Engineer: How does a minibinder cover a greasy patch of leucine, proline and valine while also satisfying the charged residues beside it? That is the problem at this site on a DUF3168 domain-containing protein from Burkholderiaceae.

The target sequence is: MASAEQLTRDVLLPLFPRRVFADQVDGNVPPPYAVFQAVGGVDETTFDGLSDVQNSRMQVTVWTASRLEAAELMQGVLKVMTAGPVRAKPLGAPVSVRDIETGFRGSRVDFSIWFRPA

The starting binder is: SPEEEFDRKVRLGFLFQLKMVASAPKKSEKETRKAVKKFLKKMGIKKKDIDKIADKFVEYIKKGDNAGAAAFWKDVLKKYQ

Predicted complex (target, then binder):
């Protein structure tokens, strides 16, 4: 099984061909694009130390030119993240965000992902 | 650019797959196939190729195989564009 970051990138690529970025984008990338960032996780406290399964809290943000497009693409993100192979659990409803510098419209969800590190 | 247009069509086909999988329990196969053919025409697939490609696209929708559909759609765009 791949890392939570690799799993996330792989399932997002069909929605954002060549435009799935870890942490941040460099330079001016035209929307739509996705940014993912591991922002936490549940440590080994979830098991007796007998399992090599780990948890990651993965924040996924889609950036678009319009609010309608952001909502549509985030629905796609929810479907691919919650399906196999990732099987993530969304940690709340999508929240709206805006990038003041670009004016792009964002939609953001955190996901809980269980994975086996390589 | 041609790369941006390819990427846009990749995305549109994948979004279409996701929508059709979600609606498949409420639609007949005939309705699904009609929607697929309309989408293919919108993407610029020529009339002579539509039936063959639609048959395969419908199979991915029925199986709910989104990763397979994405790979298939990329191949269609490369071969038929």
């Amino acid at each position: 099984m791949a890392s939570a970051e690799q799993l996330t990138r792989d399932v997002l690529l069909p929605l954002f061909p060549r435009r799935v970025f870890a942490d941040q984008v460099d330079g001016n990338v035209p929307p739509p694009y996705a940014v993912f960032q591991a922002v936490g996780g549940v440590d080994e406290t979830t098991f007796d130390g007998l399992s090599d399964v780990q948890n990651s809290r993965m924040q996924v943000t889609v950036w678009t030119a319009s609010r309608l497009e952001a909502a549509e693409l985030m629905q796609g993100v929810l479907k691919v993240m919650t399906a196999g192979p990732v099987r993530a659990k969304p940690l709340g409803a999508p929240v709206s965000v805006r990038d003041i510098e670009t004016g792009f419209r964002g939609s953001r969800v955190d996901f809980s992902i269980w994975f086996r590190p390589a | 650019s041609p790369e941006e247009e390819f990427d846009r069509k990749v995305r549109l086909g994948f979004l279409f797959q996701l929508k059709m999988v979600a609606s498949a329990p409420k639609k007949s196969e005939k309705e699904t196939r009609k929607a697929v053919k309309k989408f293919l025409k919108k993407m610029g697939i020529k009339k002579k190729d539509i039936d063959k490609i639609a048959d395969k696209f419908v199979e991915y929708i029925k199986k709910g195989d989104n990763a397979g559909a994405a790979a298939f759609w990329k191949d269609v765009l490369k071969k038929y564009q």

Analyst: The binder approaches mainly with its first helix, assisted by its fourth. All structures and outcomes here are computed predictions, not experimental findings.

Engineer: Each round alters the incumbent, the best design so far. What comes of binder glutamate 3 to glutamine and alanine 22 to aspartate?

Analyst: The pair is predicted to be advantageous and is kept. On the first helix, Gln3 rests against target Arg18, which glutamate only grazed, while Asp22 turns a marginal contact with target Lys79 into a salt bridge. Binder Leu18 also trades target Gly76 for Lys79. The new charge pairing plausibly helps, but neither replacement is tested alone.

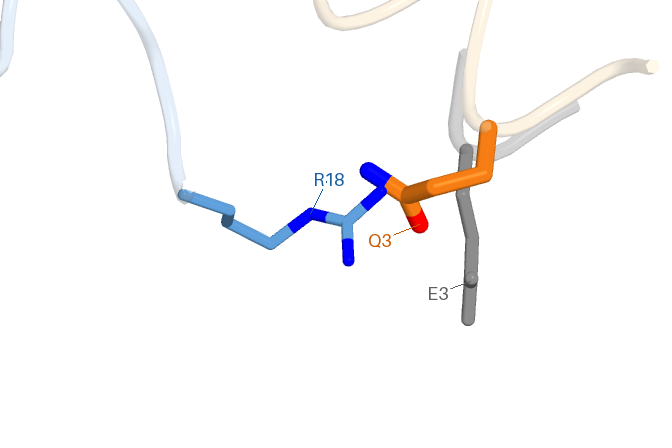
Glutamate 3 to glutamine beside target Arg18, with the old side chain gray, the new one orange and the target blue. Here and below, any dashes link polar atoms that lie close in one sampled model; a bond that most other predictions lack is treated as absent in the text.

Engineer: What about glutamate 4 to glutamine with aspartate 7 to tyrosine?

Analyst: That is predicted to be very damaging, so the incumbent stays. Binder Glu4 and Asp7 form salt bridges with target Arg19 and Arg18, respectively. The variant cannot be placed reliably, perhaps because neutral side chains no longer balance those arginines.

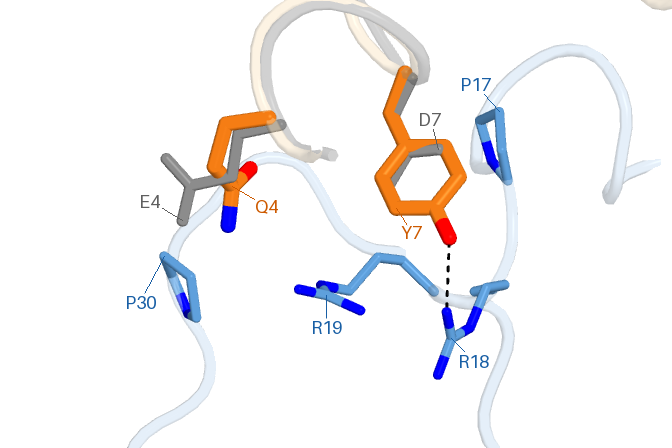
Aspartate 7 to tyrosine and glutamate 4 to glutamine, with target Pro17, Arg18 and Arg19.

Engineer: And leucine 18 to glutamate with aspartate 22 to proline?

Analyst: It comes out far behind in the prediction, with no dependable placement. Binder Leu18 lies against target Lys79 and Val80, and Asp22 pairs with that lysine. Glutamate probably suits the valine poorly, while proline removes the charge at 22 and may distort the helix.

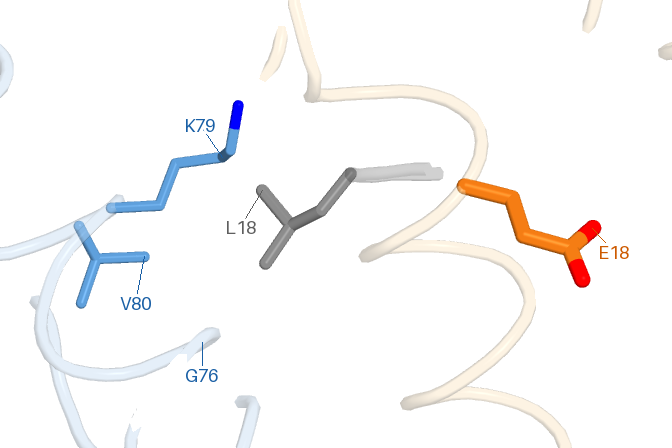
Leucine 18 to glutamate, overlaid on the earlier pose, with target Gly76, Lys79 and Val80.

Engineer: How do serine 23 to alanine, alanine 69 to phenylalanine and lysine 74 to valine fare?

Analyst: Together they are predicted to be helpful, and all carry forward. None of these binder positions touches the target consistently, before or after, so contacts do not explain the gain. The more hydrophobic side chains might steady the binder's own fold.

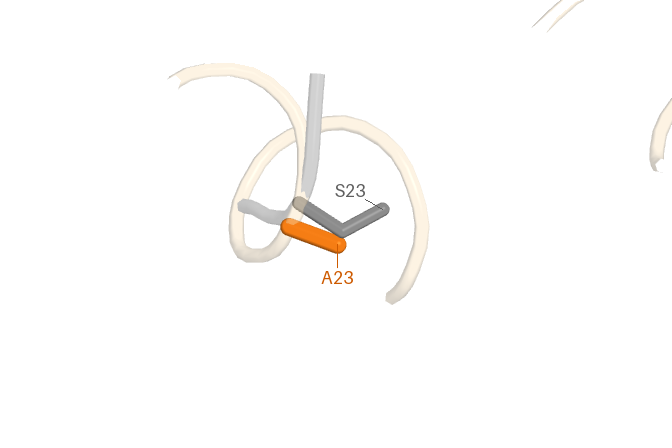
Serine 23 to alanine, with no target residue near enough to draw.

Engineer: What happens with arginine 11 to glutamine and alanine 70 to serine?

Analyst: The design is much less likely to bind, by the model. Binder Arg11 stretches across target Leu15, Pro32 and Leu73. Gln11 instead hydrogen-bonds to the backbone of target Leu15 and touches Pro17, while Ser70 retains alanine's contact with target Pro14. Arginine's long side chain may provide nonpolar coverage that a hydrogen bond cannot replace, though serine could share the blame.

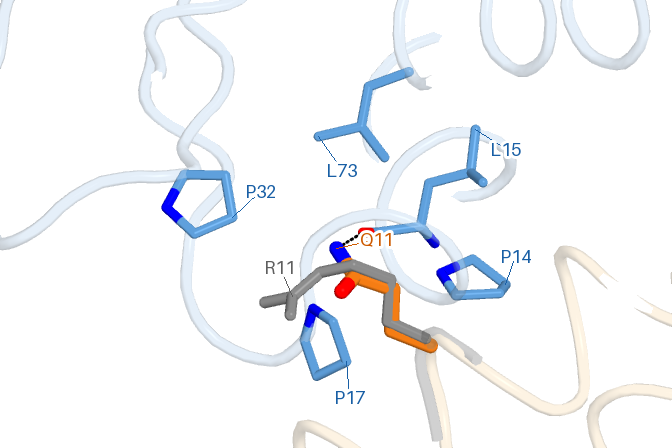
Arginine 11 to glutamine among target Leu15, Pro17, Pro32 and Leu73.

Engineer: And glutamine 3 to leucine, phenylalanine 14 to serine and alanine 70 to glycine?

Analyst: These are predicted to be very harmful. Binder Phe14 covers target Pro14, Leu15 and Val80, whereas serine reaches only the proline, hydrogen-bonding to its backbone. Gly70 loses that proline, although binder Val10 picks it up, and Leu3 stays against target Arg18. Lost hydrophobic coverage is a likely cause, and glycine may also loosen the fourth helix.

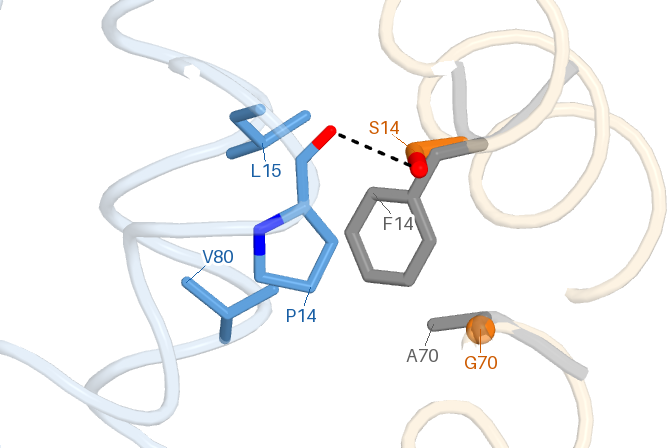
Phenylalanine 14 to serine and alanine 70 to glycine, with target Pro14, Leu15 and Val80.

Engineer: What of arginine 11 to glutamate with leucine 18 to phenylalanine?

Analyst: The prediction puts it far behind, without a trustworthy arrangement. Position 11 becomes shorter and acidic beside the target's leucines. Binder Leu18, which in this incumbent meets target Gly76, Lys79 and Val80, becomes a rigid ring that may fit less well.

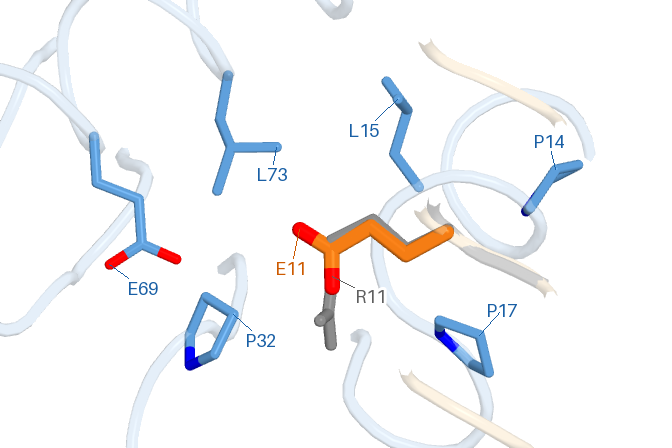
Arginine 11 to glutamate, overlaid on the earlier pose, with target Leu15, Pro32, Glu69 and Leu73.

Engineer: How about valine 10 to tryptophan and leucine 18 to tyrosine?

Analyst: By the model, binding is far less likely, and the binder's position is uncertain. Binder Val10 sits against target Pro17, and Leu18 against the target helix at Gly76. Large aromatics could crowd either spot.

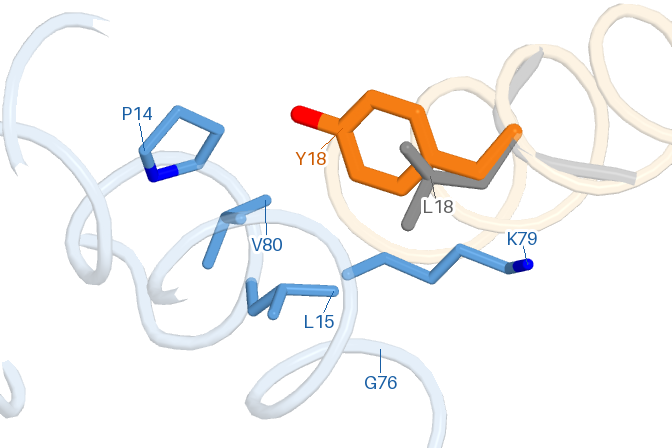
Leucine 18 to tyrosine, overlaid on the earlier pose, with target Gly76, Lys79 and Val80.

Engineer: Suppose leucine 18 to tyrosine comes with glutamate 4 to tyrosine?

Analyst: That too is predicted to be severely damaging, and no convincing complex emerges. Besides disturbing the leucine's fit, it removes the acid that pairs with target Arg19, so tyrosine at 18 still cannot be judged alone.

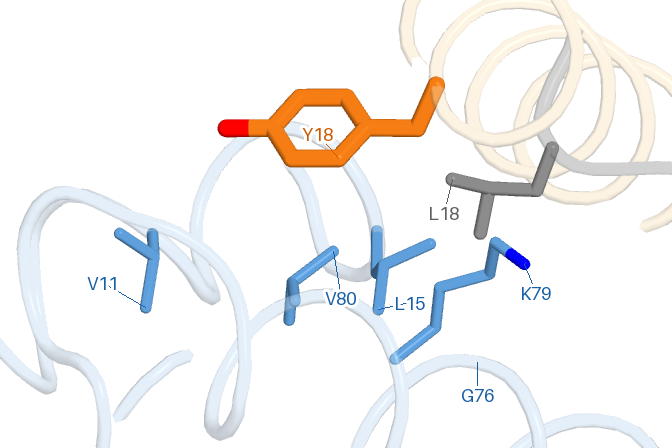
Leucine 18 to tyrosine near target Leu15, Gly76, Lys79 and Val80.

Engineer: What follows from aspartate 7 to histidine with arginine 11 to glutamine?

Analyst: The variant falls far behind in the prediction and has no reliable placement. Binder Asp7 touches target Pro17 and pairs with Arg18. Histidine lacks that negative charge, and glutamine presumably again falls short of target Pro32 and Leu73.

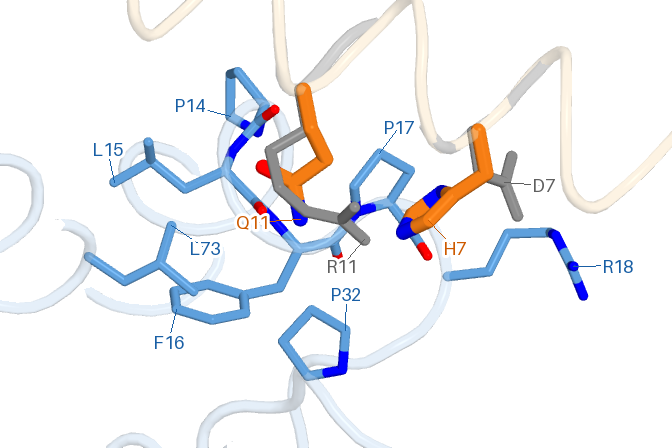
Arginine 11 to glutamine and aspartate 7 to histidine, overlaid on the earlier pose, with target Pro17, Arg18, Pro32 and Leu73.

Engineer: And glutamine 3 to leucine with glutamate 4 to aspartate?

Analyst: These are predicted to be tolerated, about level with the incumbent, which stays. Binder Leu3 maintains contact with target Arg18, and Asp4 forms salt bridges with both Arg18 and Arg19. Either acid seems to serve here, though the added bridge brings the pair no evident gain.

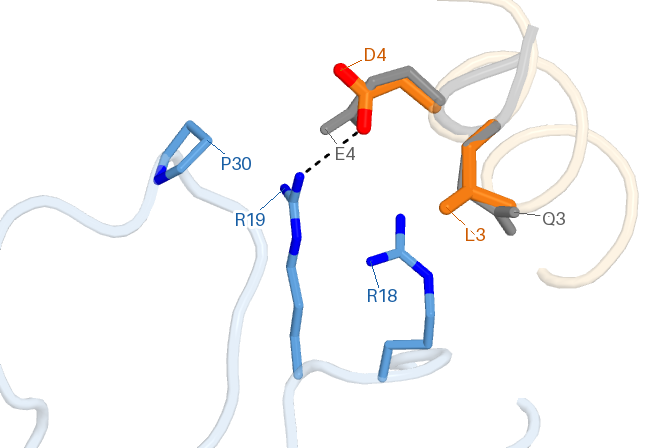
Glutamate 4 to aspartate and glutamine 3 to leucine, with target Arg18, Arg19 and Pro30.

Engineer: What about aspartate 7 to phenylalanine, lysine 19 to histidine and aspartate 22 to glutamine?

Analyst: The set is predicted to be strongly harmful. Binder Phe7 touches target Pro17 and Arg18 without a salt bridge, and Gln22 offers target Lys79 a hydrogen bond in place of one. His19 loses lysine's faint contact with target Glu72. The binder shifts, and its Gln3 leaves target Arg18. Neutral contacts appear to be poor substitutes for charge pairing.

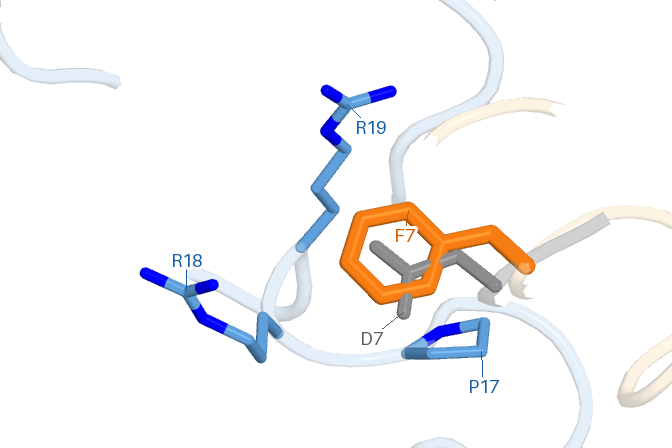
Aspartate 7 to phenylalanine beside target Pro17, Arg18 and Arg19.

Engineer: How do arginine 11 to tyrosine, phenylalanine 14 to methionine and aspartate 22 to glutamine do?

Analyst: They leave the design far less likely to bind, by the model, with its placement unresolved. Tyrosine and methionine offer nonpolar surface but may not match the original shapes around target Leu15. The charge facing target Lys79 also disappears.

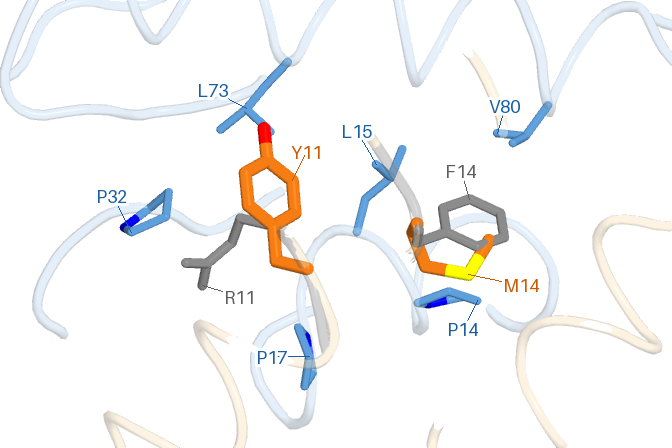
Arginine 11 to tyrosine and phenylalanine 14 to methionine, overlaid on the earlier pose, with target Pro14, Leu15, Leu73 and Val80.

Engineer: And glutamine 17 to tyrosine with asparagine 66 to histidine?

Analyst: This comes out ahead in the prediction and becomes the incumbent. On the binder's fourth helix, His66 reaches target Val80, where asparagine had no lasting contact. Position 17 has none before or after. The histidine ring may extend coverage of the hydrophobic patch, though Tyr17 could contribute indirectly.

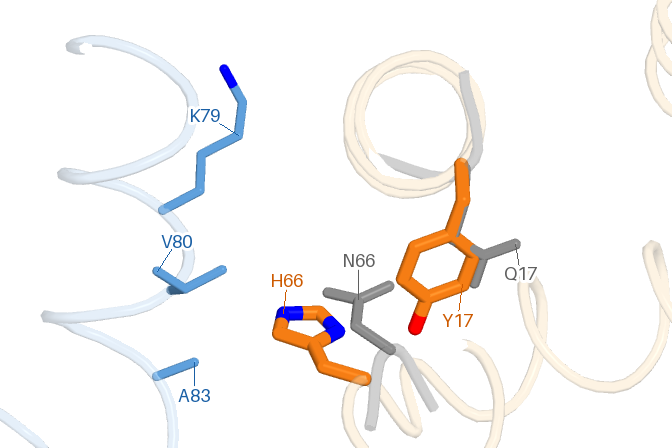
Asparagine 66 to histidine and glutamine 17 to tyrosine, with target Lys79, Val80 and Ala83.

Engineer: What comes of arginine 11 to glutamine, leucine 18 to valine and aspartate 22 to glutamate?

Analyst: The round is predicted to be very damaging, yielding no credible complex. Binder Glu22 preserves the charge, but positions 11 and 18 both shorten, probably uncovering target Leu73 and Val80. Valine also favors helices less than leucine does.

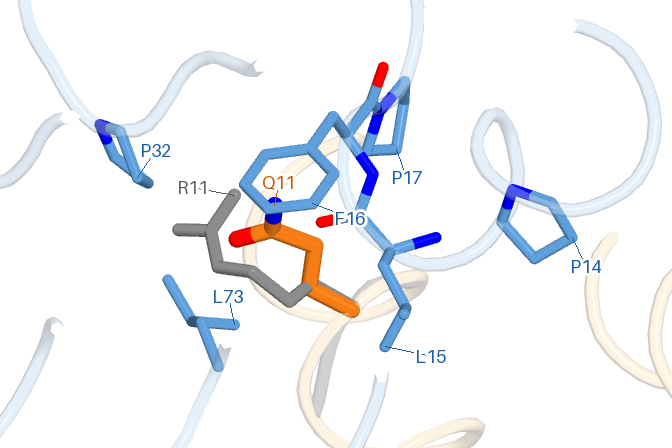
Arginine 11 to glutamine, overlaid on the earlier pose, with target Leu15, Pro32 and Leu73.

Engineer: And arginine 11 to valine with leucine 18 to glutamine?

Analyst: In the prediction it lands far behind, with no settled position. Binder Val11 is nonpolar but may lack arginine's reach, while Gln18 would bring a polar amide against target Val80.

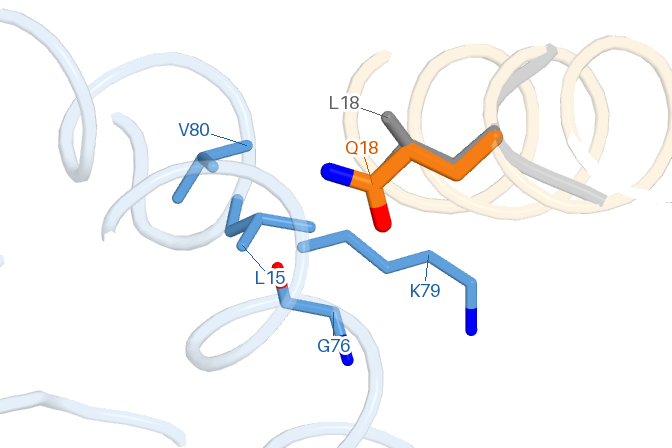
Leucine 18 to glutamine, overlaid on the earlier pose, with target Gly76, Lys79 and Val80.

Engineer: Which design is best overall?

Analyst: The one carrying Gln3, Tyr17, Asp22, Ala23, His66, Phe69 and Val74. It comes out far ahead of the start in the prediction, with a confidently modelled interface in which binder Lys19 also forms a salt bridge with target Glu72.

Its sequence is: SPQEEFDRKVRLGFLFYLKMVDAAPKKSEKETRKAVKKFLKKMGIKKKDIDKIADKFVEYIKKGDHAGFAAFWVDVLKKYQ

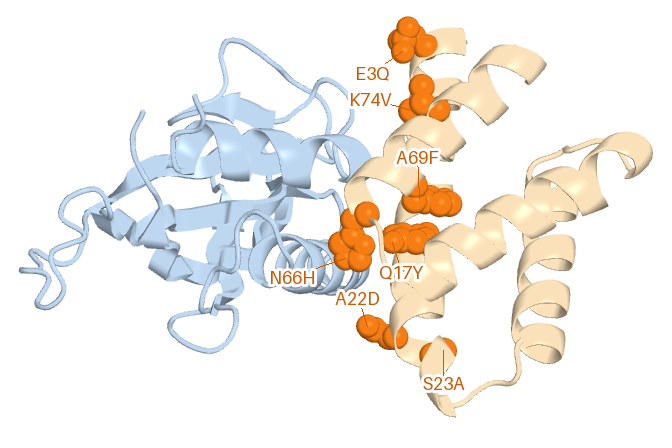
The final complex, with the target pale blue, the binder pale orange and side chains that differ from the start as orange spheres.

Engineer: So what does this target want from a binder?

Analyst: The predictions favor a helix with a closely fitted, largely nonpolar middle. That means compact Val10 against target Pro17, long Arg11 across target Leu15, Pro32 and Leu73, and aromatic Phe14 over target Pro14, Leu15 and Val80. Binder leucines at 15 and 18 continue that surface, with His66 and Ala70 alongside. On the flanks, they favor acids at binder positions 4, 7 and 22, facing target Arg19, Arg18 and Lys79.

They disfavor neutralizing those acids, shrinking Phe14, replacing Arg11, or making Leu18 aromatic, shorter or polar. Because replacements always come in combination, each preference remains an inference.